The target is a nucleotidyltransferase family protein from Azonexaceae, and the sequence shown may be one domain of it.

Target sequence: MKAPSERVAYGLPLSDLKRILAVLAQEPAIRRVILFGSRAKWNFRNGSDIDLCLEAPALDPGKVSRLASDLDDLLLPWKIDLILRHEIQHPGLVDHIQRVGIPLVIGMAAAQ

Starting binder: SEEEVKDRARKAKRELIEIAEAGDRELFLKKFKIFLSELIKTGNTKVTRKFRRYIESAYAEYFPQ

The two are predicted to dock like this:
């Protein structure tokens, strides 16, 4: 049913994106997950990291470390960098995310 | 180091994904065996186990029977 291009999103196998979102979906304090950086701009190289911004103002900072560890344990082909939206202090980074950030549908993993 | 072993596993996964996307089942299996053997030699059983599980899942996805 699915064409080959439908197996890939933002340069990633769709199954890997779903695994990432399934891990993040276990934390209800996360309201949105926003892809940014080179993959959001379609200016990424083979091996480019996956940059994710979490909108999660109620999330305990210690839990961010746990989420990062859980994502690393997937041992996906690419590294995943997490940042918290409310902890970003650089206006340039905020502007970048606002201009090119792509909200990811957390329920994607559950919608199988 | 452990990070170096993880990076090797990541690179091997990326190469195998490219082969799978090209539809070459035989090359995929050949390279999988080579990369798996190389990872086993590192002695890092956790990384090696996760590598094998990831690739087996990818194989089933890209080459369904």

Nothing here was measured: the structures are modelled, and the effect of each change was worked out by comparing how a structure prediction model scored the interfaces, so whether any of these designs really binds is unknown.

The first variant carried p.Arg10Ala, on the binder's first helix. It was predicted to bind worse than the parent, which at this point was the starting design. In the parent, Arg10 formed a salt bridge with the target's Asp72 and lay against the target's Pro77 and Lys79, although its positive charge sat close to that of Lys79. The model gave no reliable placement for Ala10. Alanine is small and uncharged, so the likely cost was the ion pair with Asp72. The parent was kept.

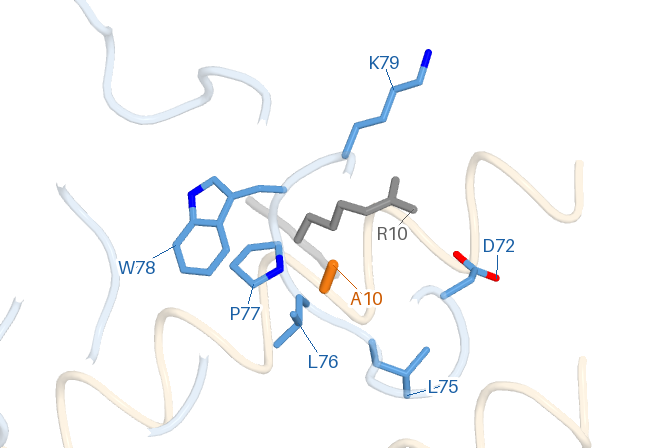
p.Arg10Ala, with the old side chain in gray, the new one in orange and target residues including Asp72, Pro77 and Lys79 in blue. Only one of the repeated predictions is pictured each time, with dashes for its possible hydrogen bonds; the text follows the consensus of the predictions, so the two can differ.

Next came p.Arg14Ala, one helical turn further along the same helix. A predicted loss followed, and the parent stayed in place. Arg14 had rested against the target's Gly47, Pro77 and Trp78, and its side chain had hydrogen-bonded to the backbone of Pro77. Ala14 could not be placed with confidence. Alanine has neither the length nor the polar group of arginine, which probably explains the result.

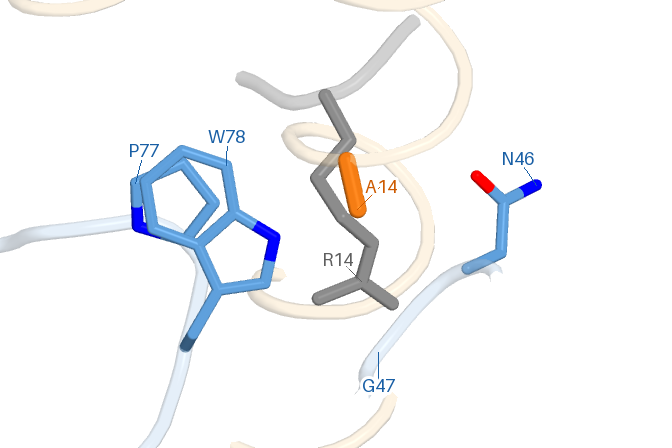
p.Arg14Ala beside the target's Asn46, Gly47, Pro77 and Trp78.

Two changes were then made together: p.Arg14Lys on the first helix and p.Tyr54Lys on the third. The pair was predicted to bind worse, so neither change was kept. Arg14 had the contacts already described. Tyr54 had hydrogen-bonded to the target's Asp16 and packed against Asp16 and Pro77. Neither new lysine had a trustworthy position in the model. Lysine keeps the positive charge at position 14 but removes the aromatic ring at position 54, and this variant cannot show how much each change contributed.

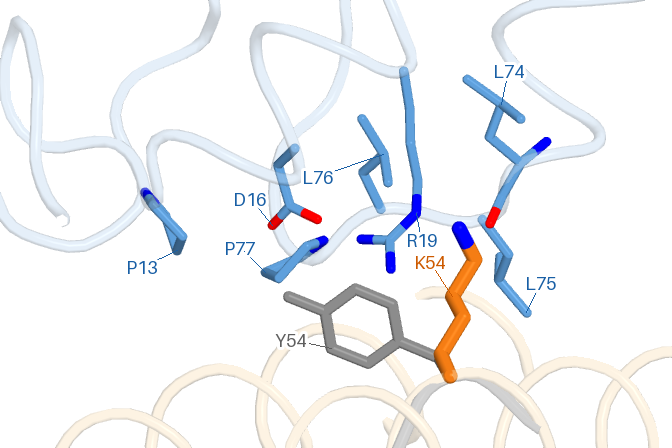
p.Tyr54Lys laid onto the parent's pose, near the target's Asp16, Arg19, Leu76 and Pro77.

Position 54 was also changed alone, with p.Tyr54Val. This variant was predicted to bind worse than the unchanged parent. The tyrosine's hydrogen bond to the target's Asp16 and its packing on Asp16 and Pro77 were the contacts at stake, and the model was unsure where Val54 would sit. Valine is nonpolar and smaller, so it cannot make a side-chain hydrogen bond and offers less surface for packing. That is a plausible reason for the loss.

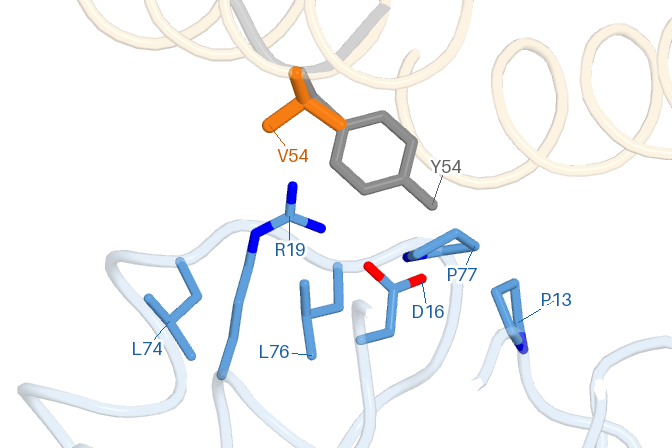
p.Tyr54Val laid onto the parent's pose, near the target's Asp16, Arg19, Leu76 and Pro77.

Another variant had p.Val47Ile, near the start of the third helix. Its predicted binding was about level with the parent's, and the change was not carried forward. Val47 had made only marginal contact with the target's Leu75, whereas Ile47 packed against it properly. Elsewhere, the binder's Ile17 gained packing on the target's Pro77, while the binder's Lys50 lost its packing on Leu75. These gains and losses may roughly have cancelled out.

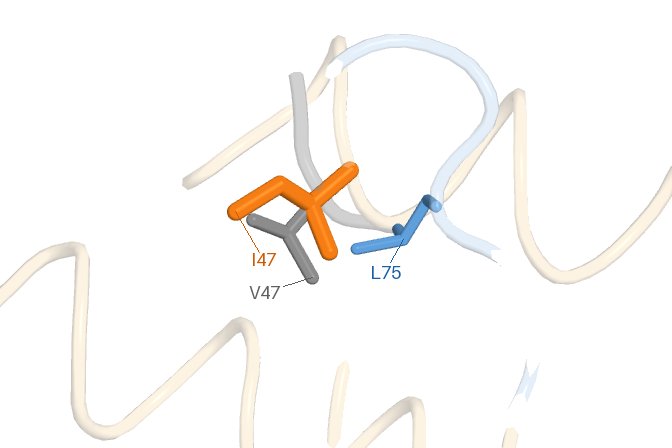
p.Val47Ile beside the target's Leu75.

A second double variant combined p.Arg14Asp on the first helix with p.Tyr62Thr near the end of the third. It was predicted to bind worse, and the parent remained as it was. Arg14 had touched the target's Gly47, Pro77 and Trp78 and hydrogen-bonded to the Pro77 backbone, while Tyr62 had packed on the target's Arg7. Neither replacement settled into a dependable position. Aspartate is shorter than arginine and opposite in charge, and threonine lacks tyrosine's ring. Either change could have hurt, and the two were not separated.

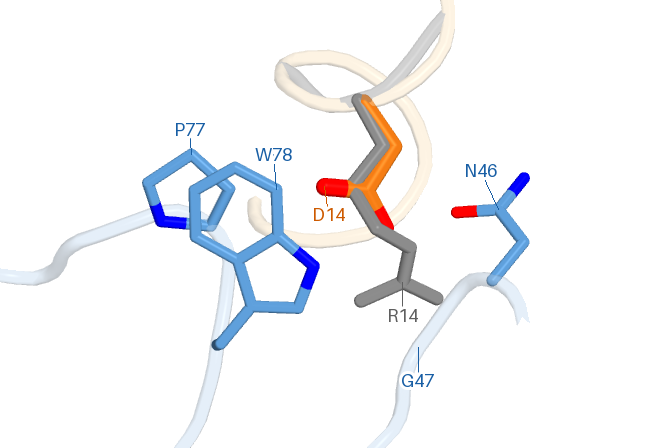
p.Arg14Asp laid onto the parent's pose, near the target's Asn46, Gly47, Pro77 and Trp78.

The variant with p.Lys46Glu, again on the third helix, reversed a charge. Even so, no clear difference from the parent was predicted, and the change was left out. Lys46 had only grazed the target's Asp73, and the position of Glu46 was uncertain. With so little contact to begin with, there was probably little to lose.

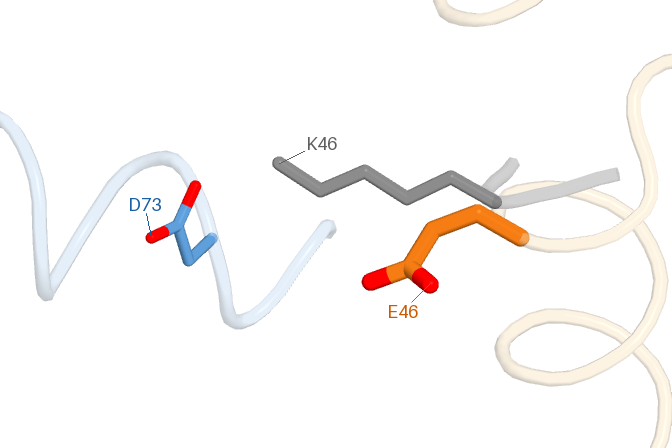
p.Lys46Glu near the target's Asp73.

Position 54 came up again with p.Tyr54Arg, as a single change. The prediction was weaker binding than the parent, which was retained. Once more, the hydrogen bond to the target's Asp16 and the packing on Asp16 and Pro77 were at risk, and Arg54 had no confident placement. Arginine is long, polar and opposite in charge to Asp16, yet that did not make up for the tyrosine. The missing aromatic ring is a reasonable suspect, and it is missing from valine and lysine too.

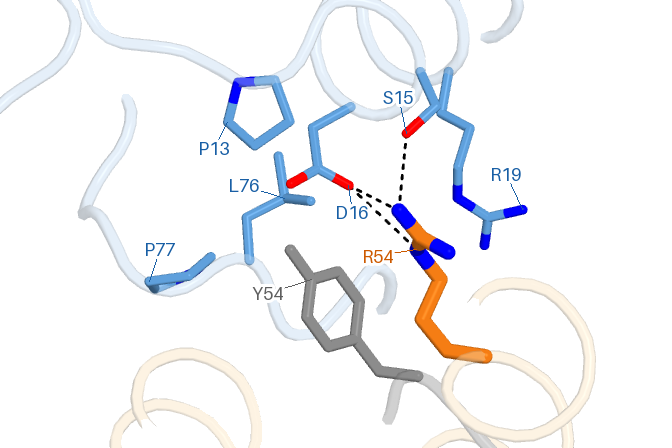
p.Tyr54Arg near the target's Ser15, Asp16, Arg19 and Pro77.

With p.Arg10Leu, the first helix received a bulky nonpolar residue in place of a charged one. This variant, too, was predicted to bind worse, leaving the parent unchanged. Arg10 had paired with the target's Asp72 while packing on Pro77 and Lys79, and Leu10 could not be positioned reliably. Leucine has more bulk than alanine but still no charge to offer Asp72, so both results at this position fit a need for the salt bridge.

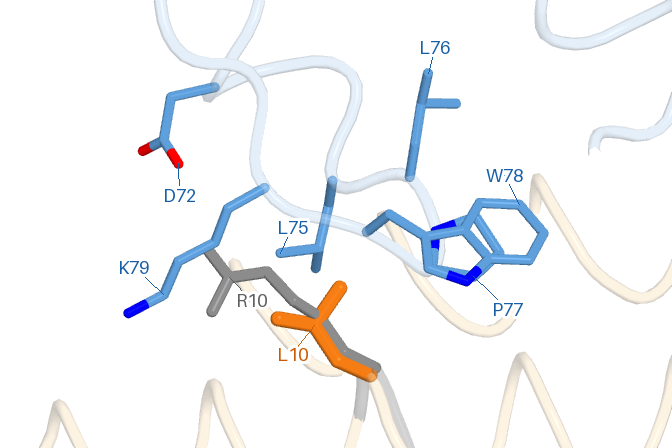
p.Arg10Leu laid onto the parent's pose, near the target's Asp72, Leu75, Pro77 and Lys79.

On the third helix, p.Ala58Leu replaced a small side chain with a larger nonpolar one. A large gain was predicted, and the variant became the new parent. Neither Ala58 nor Leu58 made steady contact with the target. The differences appeared on the first helix, where the binder's Arg10 now also packed on the target's Leu75, and Ile17 packed on Pro77 and Trp78. These contacts accompany the gain, but they do not show how a change at position 58 produced it.

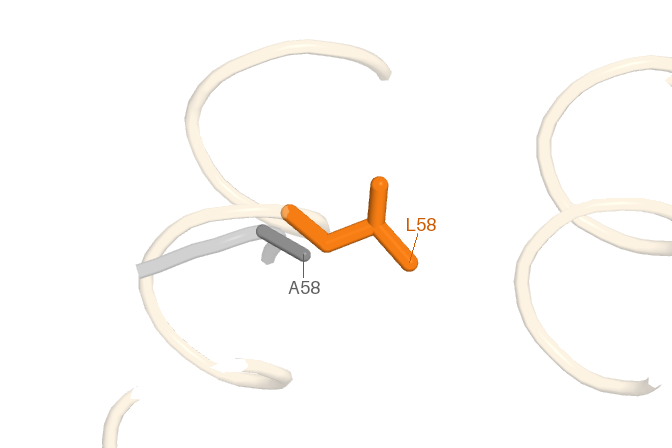
p.Ala58Leu, with no target residue close enough to be drawn.

From here on, every variant included Leu58. The next one added p.Lys50His on the third helix and was predicted to bind worse than its parent, so Lys50 was kept. The lysine side chain had hydrogen-bonded to the backbone of the target's Asp73 and packed on Leu75. His50 kept the packing but lost the hydrogen bond. The binder's Lys46 gained a salt bridge with Asp73, while Arg10 lost its packing on Leu75. Histidine is shorter than lysine, which may be why the hydrogen bond was lost, and the new salt bridge evidently did not compensate.

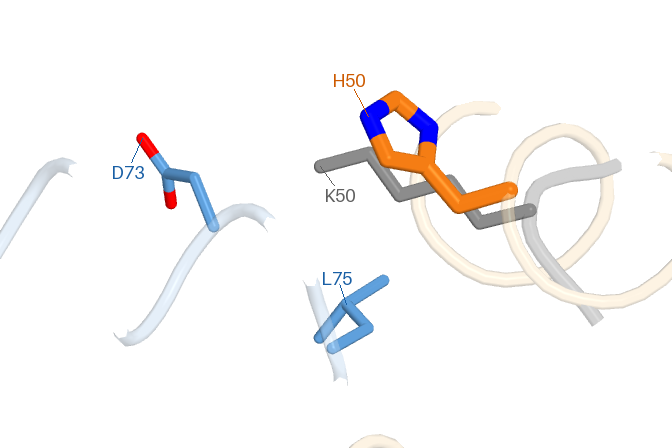
p.Lys50His beside the target's Asp73 and Leu75.

The second helix was altered by p.Glu26Lys. Predicted binding was essentially unchanged, and the parent carried on without it. Neither the glutamate nor the lysine had a steady contact with the target. Reversing a charge away from the interface would be expected to matter little, which fits this result.

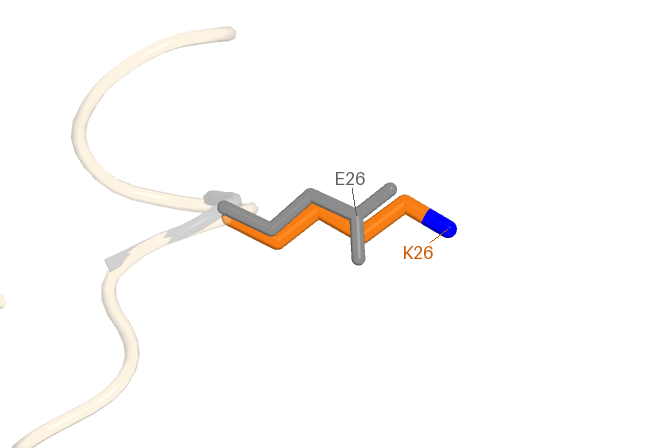
p.Glu26Lys, with no target residue close enough to be drawn.

Near the start of the first helix, p.Lys6Ser produced a large predicted loss, and it was not adopted. Lys6 had formed a salt bridge with the target's Asp72 and packed on Leu75, whereas Ser6 made only slight contact with Leu75. The disturbance spread: the binder's Arg10 lost both its salt bridge with Asp72 and its packing on Leu75, and Val47 lost its packing on Leu75. Arg14 gained packing on Asn46. Serine is short and uncharged, so it probably could not replace lysine's link to Asp72.

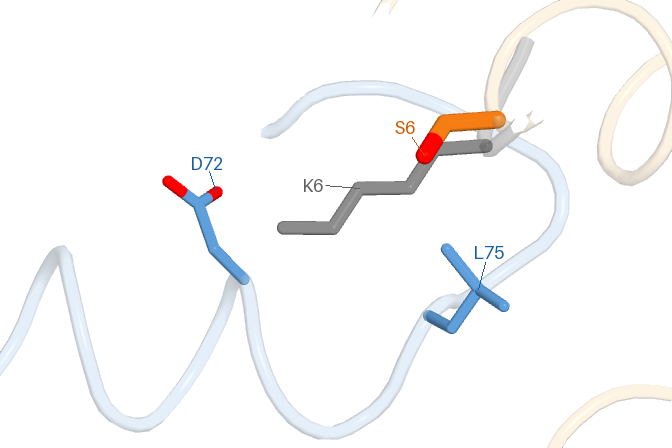
p.Lys6Ser beside the target's Asp72 and Leu75.

Another pair joined p.Lys6Arg with p.Glu18Gln, both on the first helix. Together they were predicted to bind better, and both were carried into the new parent. Arg6 kept the salt bridge with the target's Asp72 and the packing on Leu75, and its side chain added a hydrogen bond to the Asp72 backbone. Glu18 had hydrogen-bonded to the target's Asn46, but Gln18 only brushed against it. The contacts make Arg6 the likelier source of the gain, though the two changes were never tested apart.

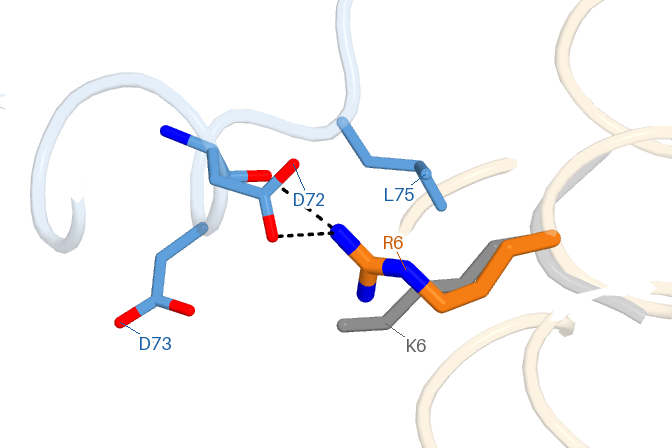
p.Lys6Arg beside the target's Asp72, Asp73 and Leu75.

The variant with p.Ile17Lys placed a charge further along the first helix. It was predicted to bind far worse, so Ile17 stayed. In the parent, that isoleucine packed against the target's Pro13, Pro77 and Trp78. Lys17 had no well-defined position. A charged side chain is a poor substitute for a greasy one against such largely nonpolar neighbors, which probably accounts for the drop.

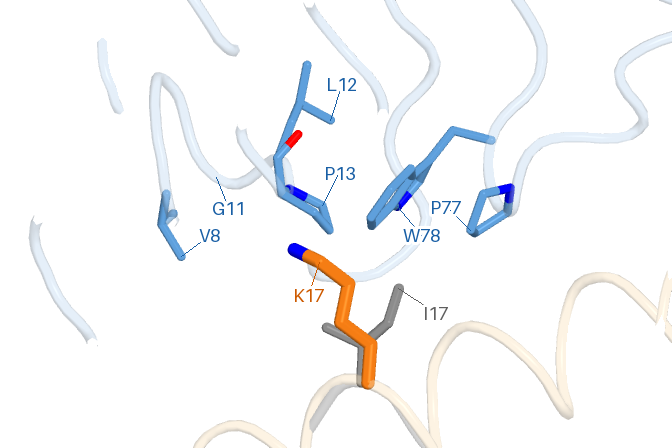
p.Ile17Lys laid onto the parent's pose, near the target's Pro13, Pro77 and Trp78.

At position 13, also on the first helix, p.Lys13Met exchanged a charged side chain for a nonpolar one. The variant was predicted to bind better and became the parent in its turn. Lys13 had hydrogen-bonded to the backbone of the target's Leu75 and packed on Pro77. Met13 gave up that hydrogen bond but packed on both Leu75 and Pro77, while the binder's Val47 lost its packing on Leu75. Methionine's nonpolar side chain probably suits these two nonpolar residues better.

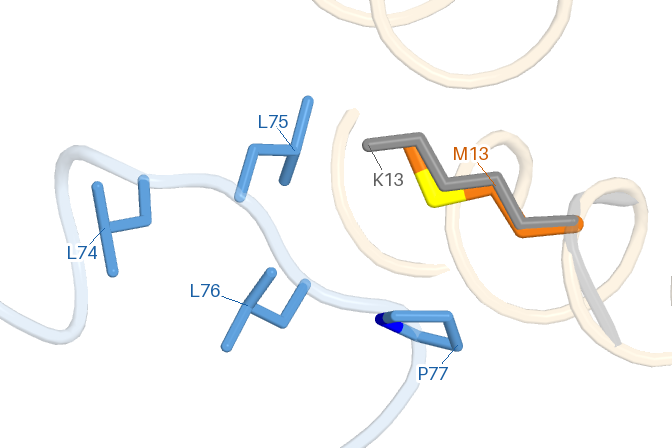
p.Lys13Met beside the target's Leu75, Leu76 and Pro77.

That variant was the best design overall. It carries p.Lys6Arg, p.Lys13Met, p.Glu18Gln and p.Ala58Leu, and it was predicted to bind far better than the starting design.

Final binder: SEEEVRDRARKAMRELIQIAEAGDRELFLKKFKIFLSELIKTGNTKVTRKFRRYIESLYAEYFPQ

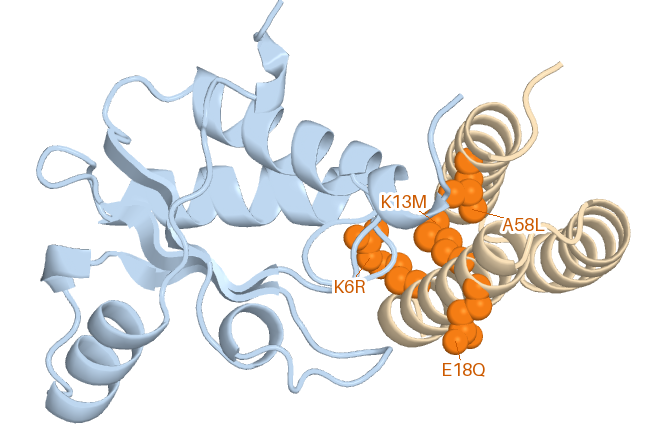
The whole final complex, with the target in pale blue, the binder in pale orange and the side chains that differ from the start as orange spheres.

Taken together, the predictions favor a first helix that combines positive charge with nonpolar packing. Positions 6 and 10 call for long, positively charged side chains that can pair with the target's Asp72. Serine at 6 and alanine or leucine at 10 were all predicted to weaken binding. Arginine at 6 looks preferable to lysine, but that rests on a paired change. Position 14 favors arginine: alanine alone was worse, while lysine and aspartate were tried only alongside other changes.

Positions 13 and 17 favor nonpolar side chains against the target's Leu75, Pro77 and Trp78, with methionine predicted to help at 13 and lysine to do serious harm at 17. On the third helix, position 50 favors lysine over histidine, and position 54 favors tyrosine, whose ring and hydrogen bond to the target's Asp16 were not matched by valine or arginine. Leucine at 58 is strongly favored, for reasons the contacts leave open. Positions 26, 46 and 47 tolerated the single changes tried there.

The main things to avoid are losing the charge that faces Asp72, placing a charge at position 17, and giving up the aromatic ring at 54.